Biochemist: A phenylalanine on a short helix stands out at this site. What is the target, and what binds it in the model?

Structural biologist: It is a DUF3850 domain-containing protein from an unclassified Cornellvirus, paired with a nanobody. The structures and outcomes are all computed, not measured, and may be mistaken.

Biochemist: Here is the target, possibly a single domain: MQMTRELKIYPEYFYGVVTGVKKAELRRTDDRTFNTGDLLVLHECTDGKYTGQQIAARITDVSDVTQFVGKPMALLSFELCD

The starting nanobody, numbered sequentially rather than by an antibody scheme, is: QVQLQESGGGSVQAGGSLTLSCAASGYTDNILVMGWFRQAPGKENEGVAAIFVPIGLITYADSVKGRFTISRDNAKDTVYLRMNSLKPEDTAIYYCASLVRNKKTGKTTIYWGQGTQVTVSS

Predicted starting complex, target first:
């Protein structure tokens, strides 16, 4: 089953995603699971407030990096949706 | 396949410095993480430092922050661990590790070097 995941992202990183420069995110996994094929909806947010901008991306790879970080963490690779 | 080869280990007195190197070869275009782990006698393997290649993030274990520095060269085939202010507690076999994504399957695998001994005397 493919899921939609709603995530907050700071404006500077949001810009990188929109322009296609930023193609990966590091996210905690202690309270959720990410799977290849899941839809990420990234909401631009600053100082606890949404700006109203959002973008959708498809997860193309999920890599468990817990051993490298020492806490539950995944490196999410993604592509923008057309 | 990625092959990892460490170098630079040895013996030093407490307070001394060493720099470890890890040369990666083979299919290096798909490396996601390069990092260092260590295993002291009778202890579990622990992560020391890592570079998350796609995002440029660097992480350190709390026990080495401020003393160790990880870096990667411009060719992106070699990572370094500069270890300053060494303590006897840093004595361990240090392993280079790499997380690599298989382009065909999308699955990731951790590759390990053979390890290099670091010994810090009082």
């Amino acid at each position: 089953m493919q899921m939609t995941r709603e995530l907050k992202i700071y404006p500077e990183y949001f810009y990188g995603v929109v322009t296609g420069v930023k193609k990966a995110e590091l996210r905690r996994t202690d309270d959720r699971t990410f799977n290849t094929g899941d839809l990420l909806v990234l909401h631009e947010c600053t100082d606890g407030k949404y700006t109203g901008q959002q973008i959708a991306a498809r997860i193309t790879d999920v890599s468990d990096v817990t051993q490298f970080v020492g806490k539950p963490m995944a490196l999410l690779s993604f592509e923008l949706c057309d | 396949q990625v092959q990892l080869q460490e170098s630079g280990g040895g013996s030093v007195q407490a307070g001394g410095s060493l720099t470890l190197s890890c040369a990666a070869s083979g299919y290096t275009d798909n490396i996601l993480v390069m990092g260092w782990f260590r295993q002291a006698p009778g202890k579990e393997n622990e992560g020391v430092a890592a570079i998350f290649v796609p995002i440029g993030l660097i992480t350190y274990a709390d026990s080495v922050k401020g003393r160790f520095t990880i870096s990667r060269d411009n060719a992106k085939d070699t990572v370094y661990l500069r270890m300053n202010s060494l303590k006897p507690e840093d004595t361990a076999i240090y392993y280079c590790a790499s997380l690599v994504r298989n382009k065909k399957t999308g699955k990731t695998t951790i590759y390990w070097g053979q390890g290099t001994q670091v010994t810090v005397s009082s």

The first mutant changes the nanobody's A to E at position 50 and L to Y at position 99. Gain, loss or neutral?

Structural biologist: A large predicted loss. A50 in CDR2 and L99 in CDR3 both lie against that phenylalanine, the target's F68, and the mutant cannot be placed reliably. Charge or bulk may disrupt the fit, but the edits cannot be separated.

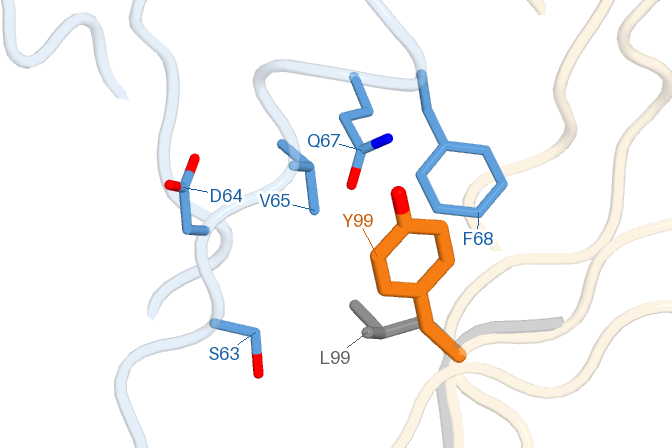
L to Y at position 99, overlaid on the earlier pose near target V65, Q67 and F68, with the old side chain gray, the new one orange and target residues blue. Each close-up shows one of several predicted models, with close polar atoms joined by dashes; a bond that most other predictions lack is treated as absent in the text.

Biochemist: Is V to A at position 33 affinity-enhancing, affinity-reducing or neutral?

Structural biologist: Affinity-reducing, by prediction. V33 in CDR1 touches the target's F68, and with alanine the pose becomes uncertain. Trimming the side chain probably leaves a gap beside the ring.

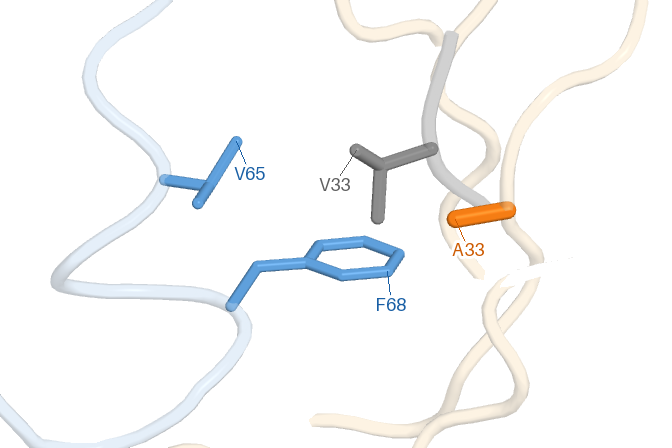
V to A at position 33, with target V65 and F68.

Biochemist: Is binding likely to be reinforced by L to A at position 57 with T to I at position 108?

Structural biologist: No, it is predicted to be undermined. L57 in CDR2 only grazes the target's L26, and T108 in CDR3 its S63. No dependable pose emerges, and such light contacts don't explain why.

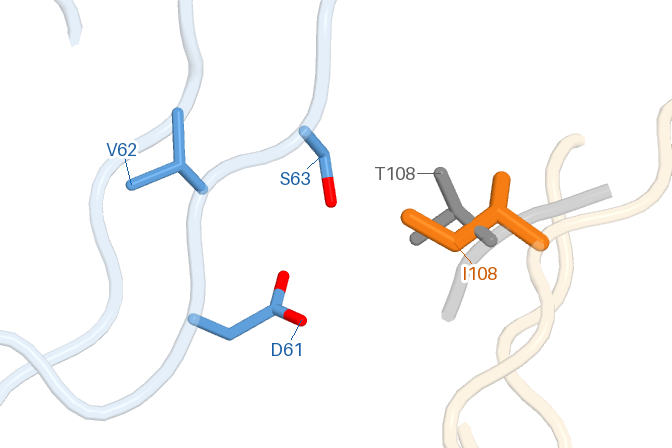
T to I at position 108, with target D61, V62 and S63.

Biochemist: How would you describe the impact of A to W at position 50 with L to R at position 99?

Structural biologist: Strongly negative in the prediction. Both original residues flank the target's F68, and again the docking is unreliable. A large ring and a charged chain plausibly suit this nonpolar spot poorly, though either could be responsible.

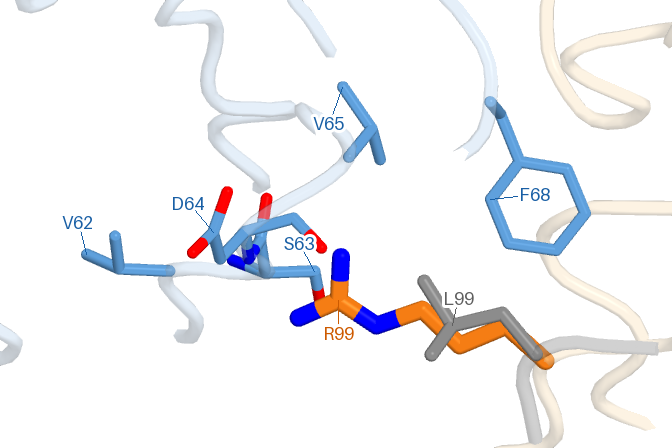
L to R at position 99, overlaid on the earlier pose near target S63, D64, V65 and F68.

Biochemist: Would you label G to N at position 35 a gain, a loss or neutral?

Structural biologist: A predicted loss. G35 in CDR1 just brushes the target's F68, and asparagine leaves the pose unsettled. Having no side chain may be what makes room for the ring.

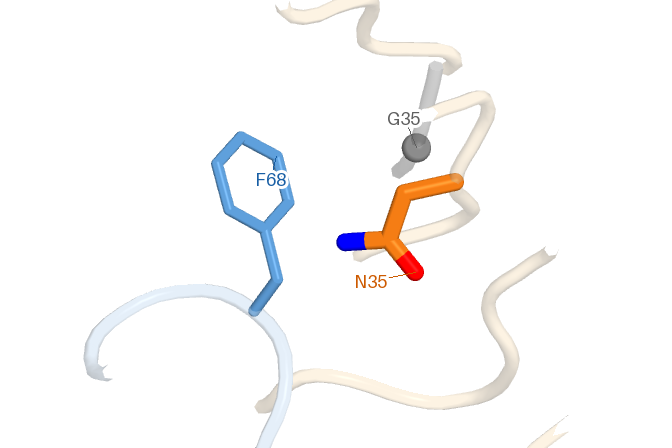
G to N at position 35, with target F68.

Biochemist: How do you classify A to R at position 97?

Structural biologist: As reducing the predicted affinity. A97 in CDR3 rests its methyl group against the target's F68, while arginine gives no trustworthy placement. It is probably too long and polar for the space.

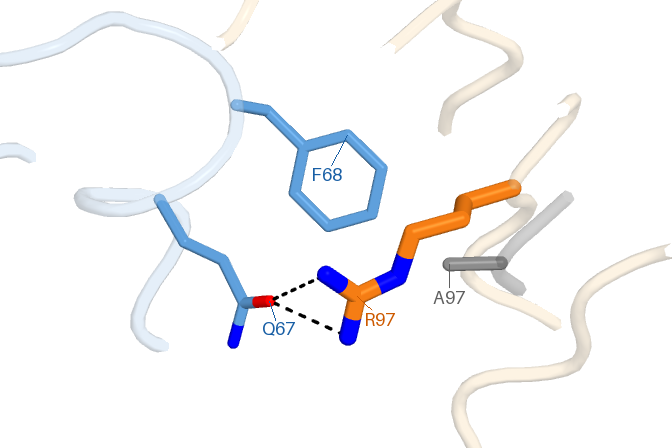
A to R at position 97, with target Q67 and F68.

Biochemist: Does L to F at position 57 reinforce the interaction?

Structural biologist: Yes, the model expects so. Leucine only skims the target's L26, whereas phenylalanine settles against it, presumably burying more nonpolar surface. This mutant becomes the running best.

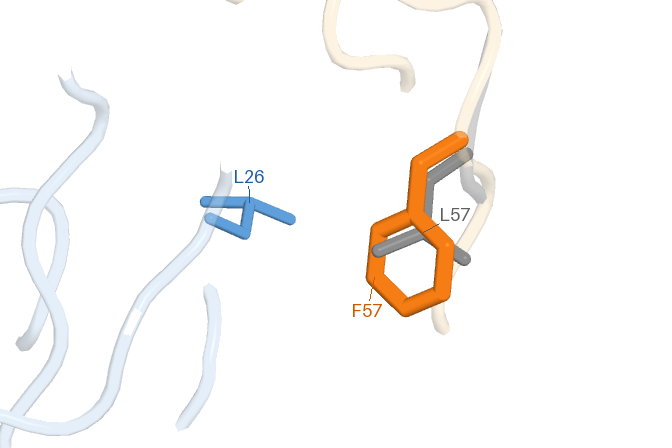
L to F at position 57, with target L26.

Biochemist: What is the impact of A to Y at position 97?

Structural biologist: Negative, as computed against the new running best. Alanine's contact with the target's F68 gives way to an uncertain pose. Since uncharged tyrosine suffers as arginine does, size looks like the shared problem.

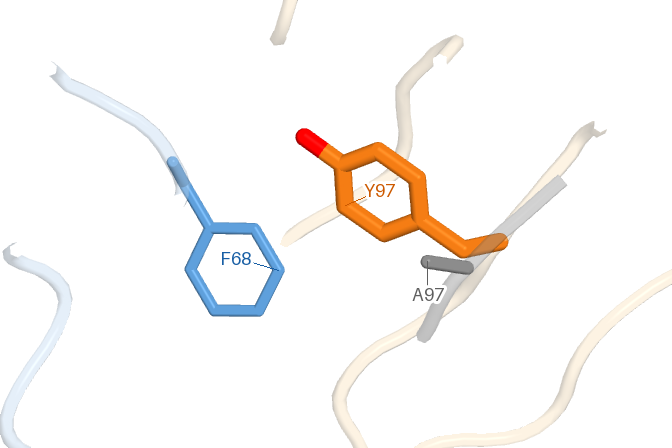
A to Y at position 97, with target F68.

Biochemist: Gain, loss or neutral for T to K at position 108?

Structural biologist: A large predicted gain. Threonine hardly reaches the target's S63. Lysine lies along it, forms a salt bridge with D61 and hydrogen-bonds to the backbone of V62. Its reach and positive charge seem well matched to this strand, and the edit joins the running best.

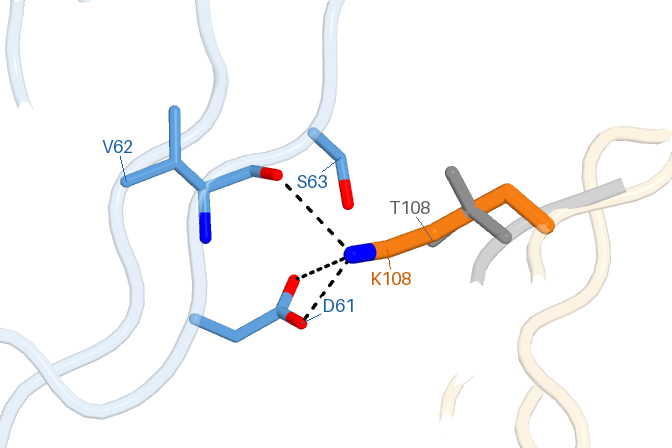
T to K at position 108, with target D61, V62 and S63.

Biochemist: Does R to E at position 101 enhance affinity, reduce it or leave it alone?

Structural biologist: It reduces the modelled affinity. In the running best, R101 in CDR3 forms a salt bridge with the target's D61. Glutamate puts a like charge there, which should repel, and the nanobody's K108 also loses its backbone hydrogen bond.

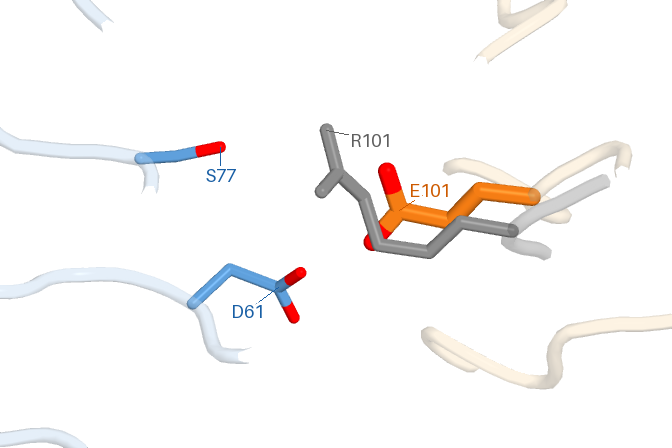
R to E at position 101, with target D61 and S77.

Biochemist: Is binding reinforced by F to I at position 52 with I to V at position 55?

Structural biologist: Yes, greatly, according to the prediction. Both sit in CDR2. I52 keeps the target's L26 and V65 but trades V69 for L75, while V55 keeps A24 and adds L75. The nanobody's T59 now meets V69. Smaller branched side chains may seat the loop better, though neither edit earns the credit alone. Both enter the running best.

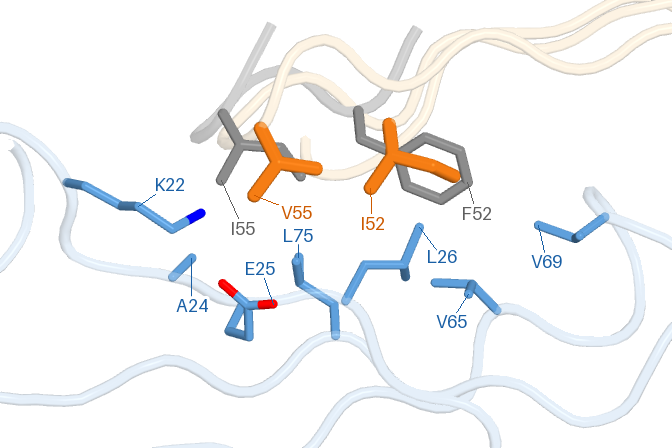
F to I at position 52 and I to V at position 55, with target A24, L26, V65, V69 and L75.

Biochemist: How would you describe P to N at position 54?

Structural biologist: Negative for predicted binding. P54 in CDR2 sits against the target's L75, while asparagine only brushes L75 and A24. Proline's nonpolar ring, and perhaps its stiffness, seems to serve better.

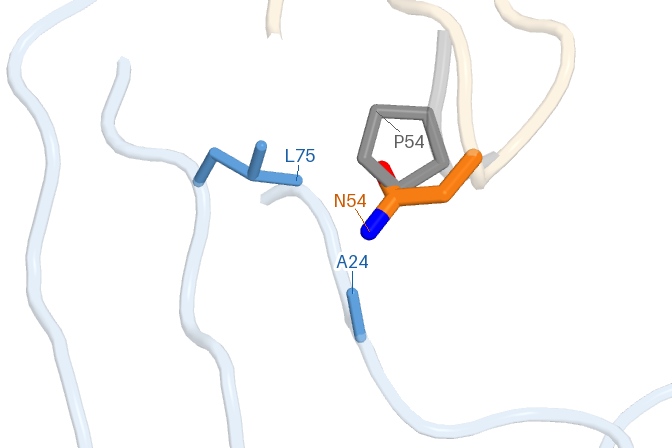
P to N at position 54, with target A24 and L75.

Biochemist: What label fits S to G at position 98 with K to V at position 108?

Structural biologist: A loss, as modelled. Position 98 in CDR3 skims the target's F68 either way. Valine gives up lysine's salt bridge to D61 and hydrogen bond to V62, and scarcely meets S63. That is the likelier cause, although glycine could contribute.

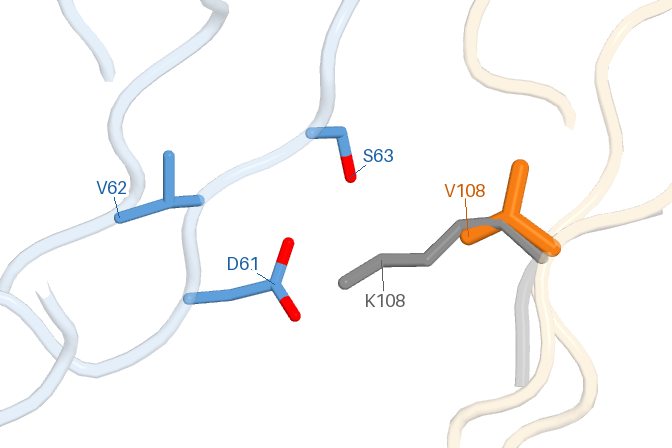
K to V at position 108, with target D61, V62 and S63.

Biochemist: How do you classify R to K at position 101 with K to R at position 103?

Structural biologist: About neutral for predicted affinity. K101 preserves the salt bridge to the target's D61, suggesting either positive residue will do. Position 103 in CDR3 makes no lasting contact before or after. The nanobody's K108 adds a hydrogen bond to S63, but the running best stands.

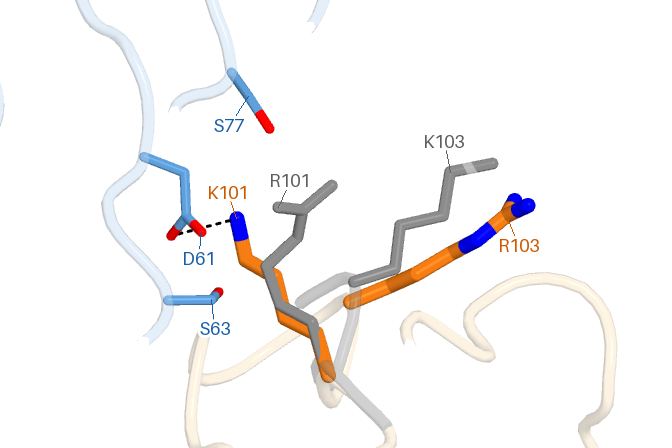
R to K at position 101 and K to R at position 103, with target D61, S63 and S77.

Biochemist: Would V to N at position 55 with A to I at position 97 reinforce binding?

Structural biologist: No, it is expected to weaken sharply. Asparagine gives up valine's hold on the target's A24 and L75 and merely grazes K22 and L26. I97 still touches F68, but the framework's F37 loses Q67, while the nanobody's I52 and F57 pick up V69. Polarity at 55 or bulk at 97 could be shifting the fit.

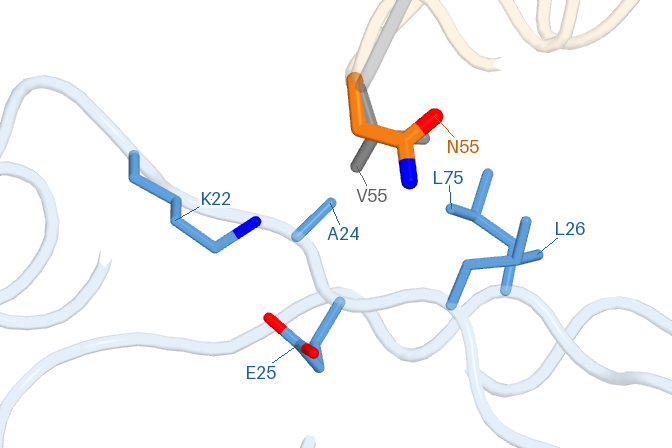
V to N at position 55, with target K22, A24, L26 and L75.

Biochemist: What impact do I to K at position 52 and A to F at position 97 have?

Structural biologist: A strongly negative one, by prediction. I52 nestles among the target's L26, V65 and L75, and A97 adjoins F68, but the mutant has no reliable pose. A buried charge and a crowding ring are both plausible causes.

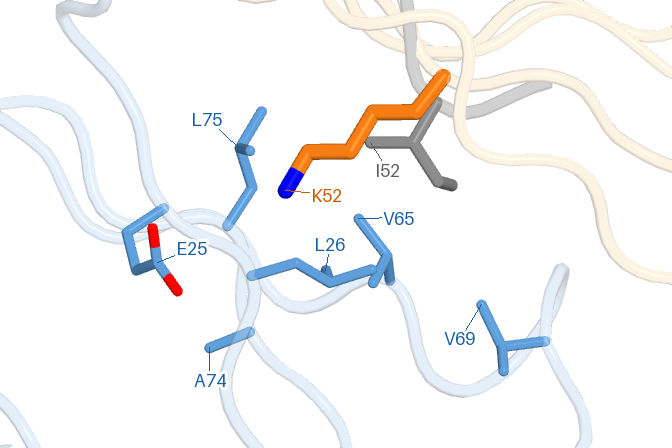
I to K at position 52, overlaid on the earlier pose near target L26, V65, V69 and L75.

Biochemist: Gain, loss or neutral for V to F at position 55?

Structural biologist: A large computed loss. Phenylalanine keeps the target's A24 and L75 and adds E25 and L26, so the contacts don't explain it. Perhaps the ring strains the loop's fit.

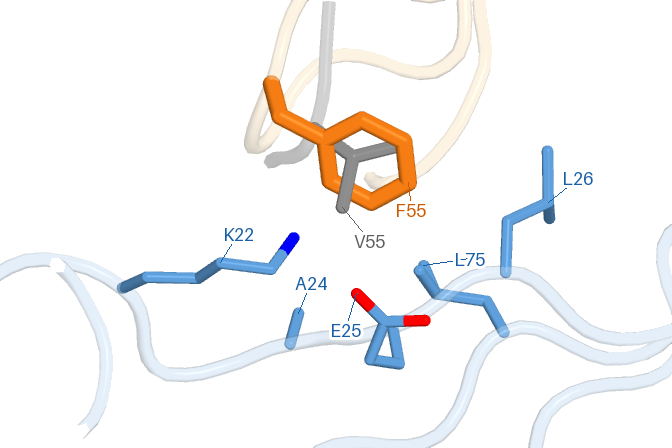
V to F at position 55, with target A24, E25, L26 and L75.

Biochemist: Which design is best overall?

Structural biologist: The one carrying I52, V55, F57 and K108. It is predicted to bind far better than the start, with a confidently modelled interface.

Its sequence is: QVQLQESGGGSVQAGGSLTLSCAASGYTDNILVMGWFRQAPGKENEGVAAIIVPVGFITYADSVKGRFTISRDNAKDTVYLRMNSLKPEDTAIYYCASLVRNKKTGKKTIYWGQGTQVTVSS

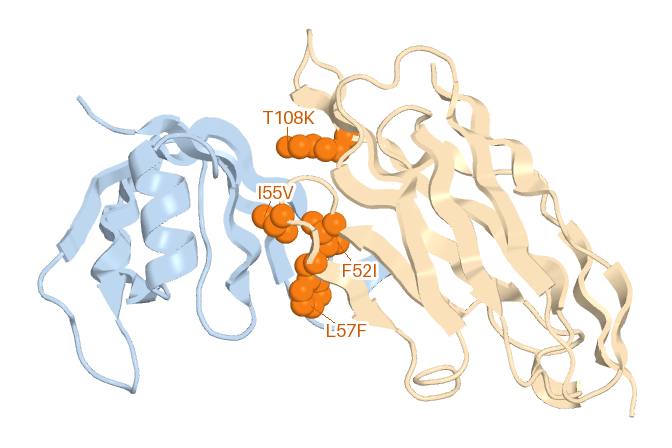
The final complex, with the target pale blue, the nanobody pale orange and side chains that differ from the start as orange spheres.

Biochemist: So what does this target want from a binder?

Structural biologist: The predictions favor a close nonpolar pocket around the target's F68, lined by the nanobody's V33, F37, A50, A97, L99 and I110, with glycine at 35. For the hydrophobic patch of A24, L26, V65 and L75, they favor compact I52, P54 and V55, plus an aromatic ring at 57. For the target's D61, they favor positive charge, from arginine or lysine at 101 and lysine at 108.

They disfavor bulk or charge in the F68 pocket, shrinking V33, polar residues facing the hydrophobic patch, a large ring at 55 and negative charge beside D61.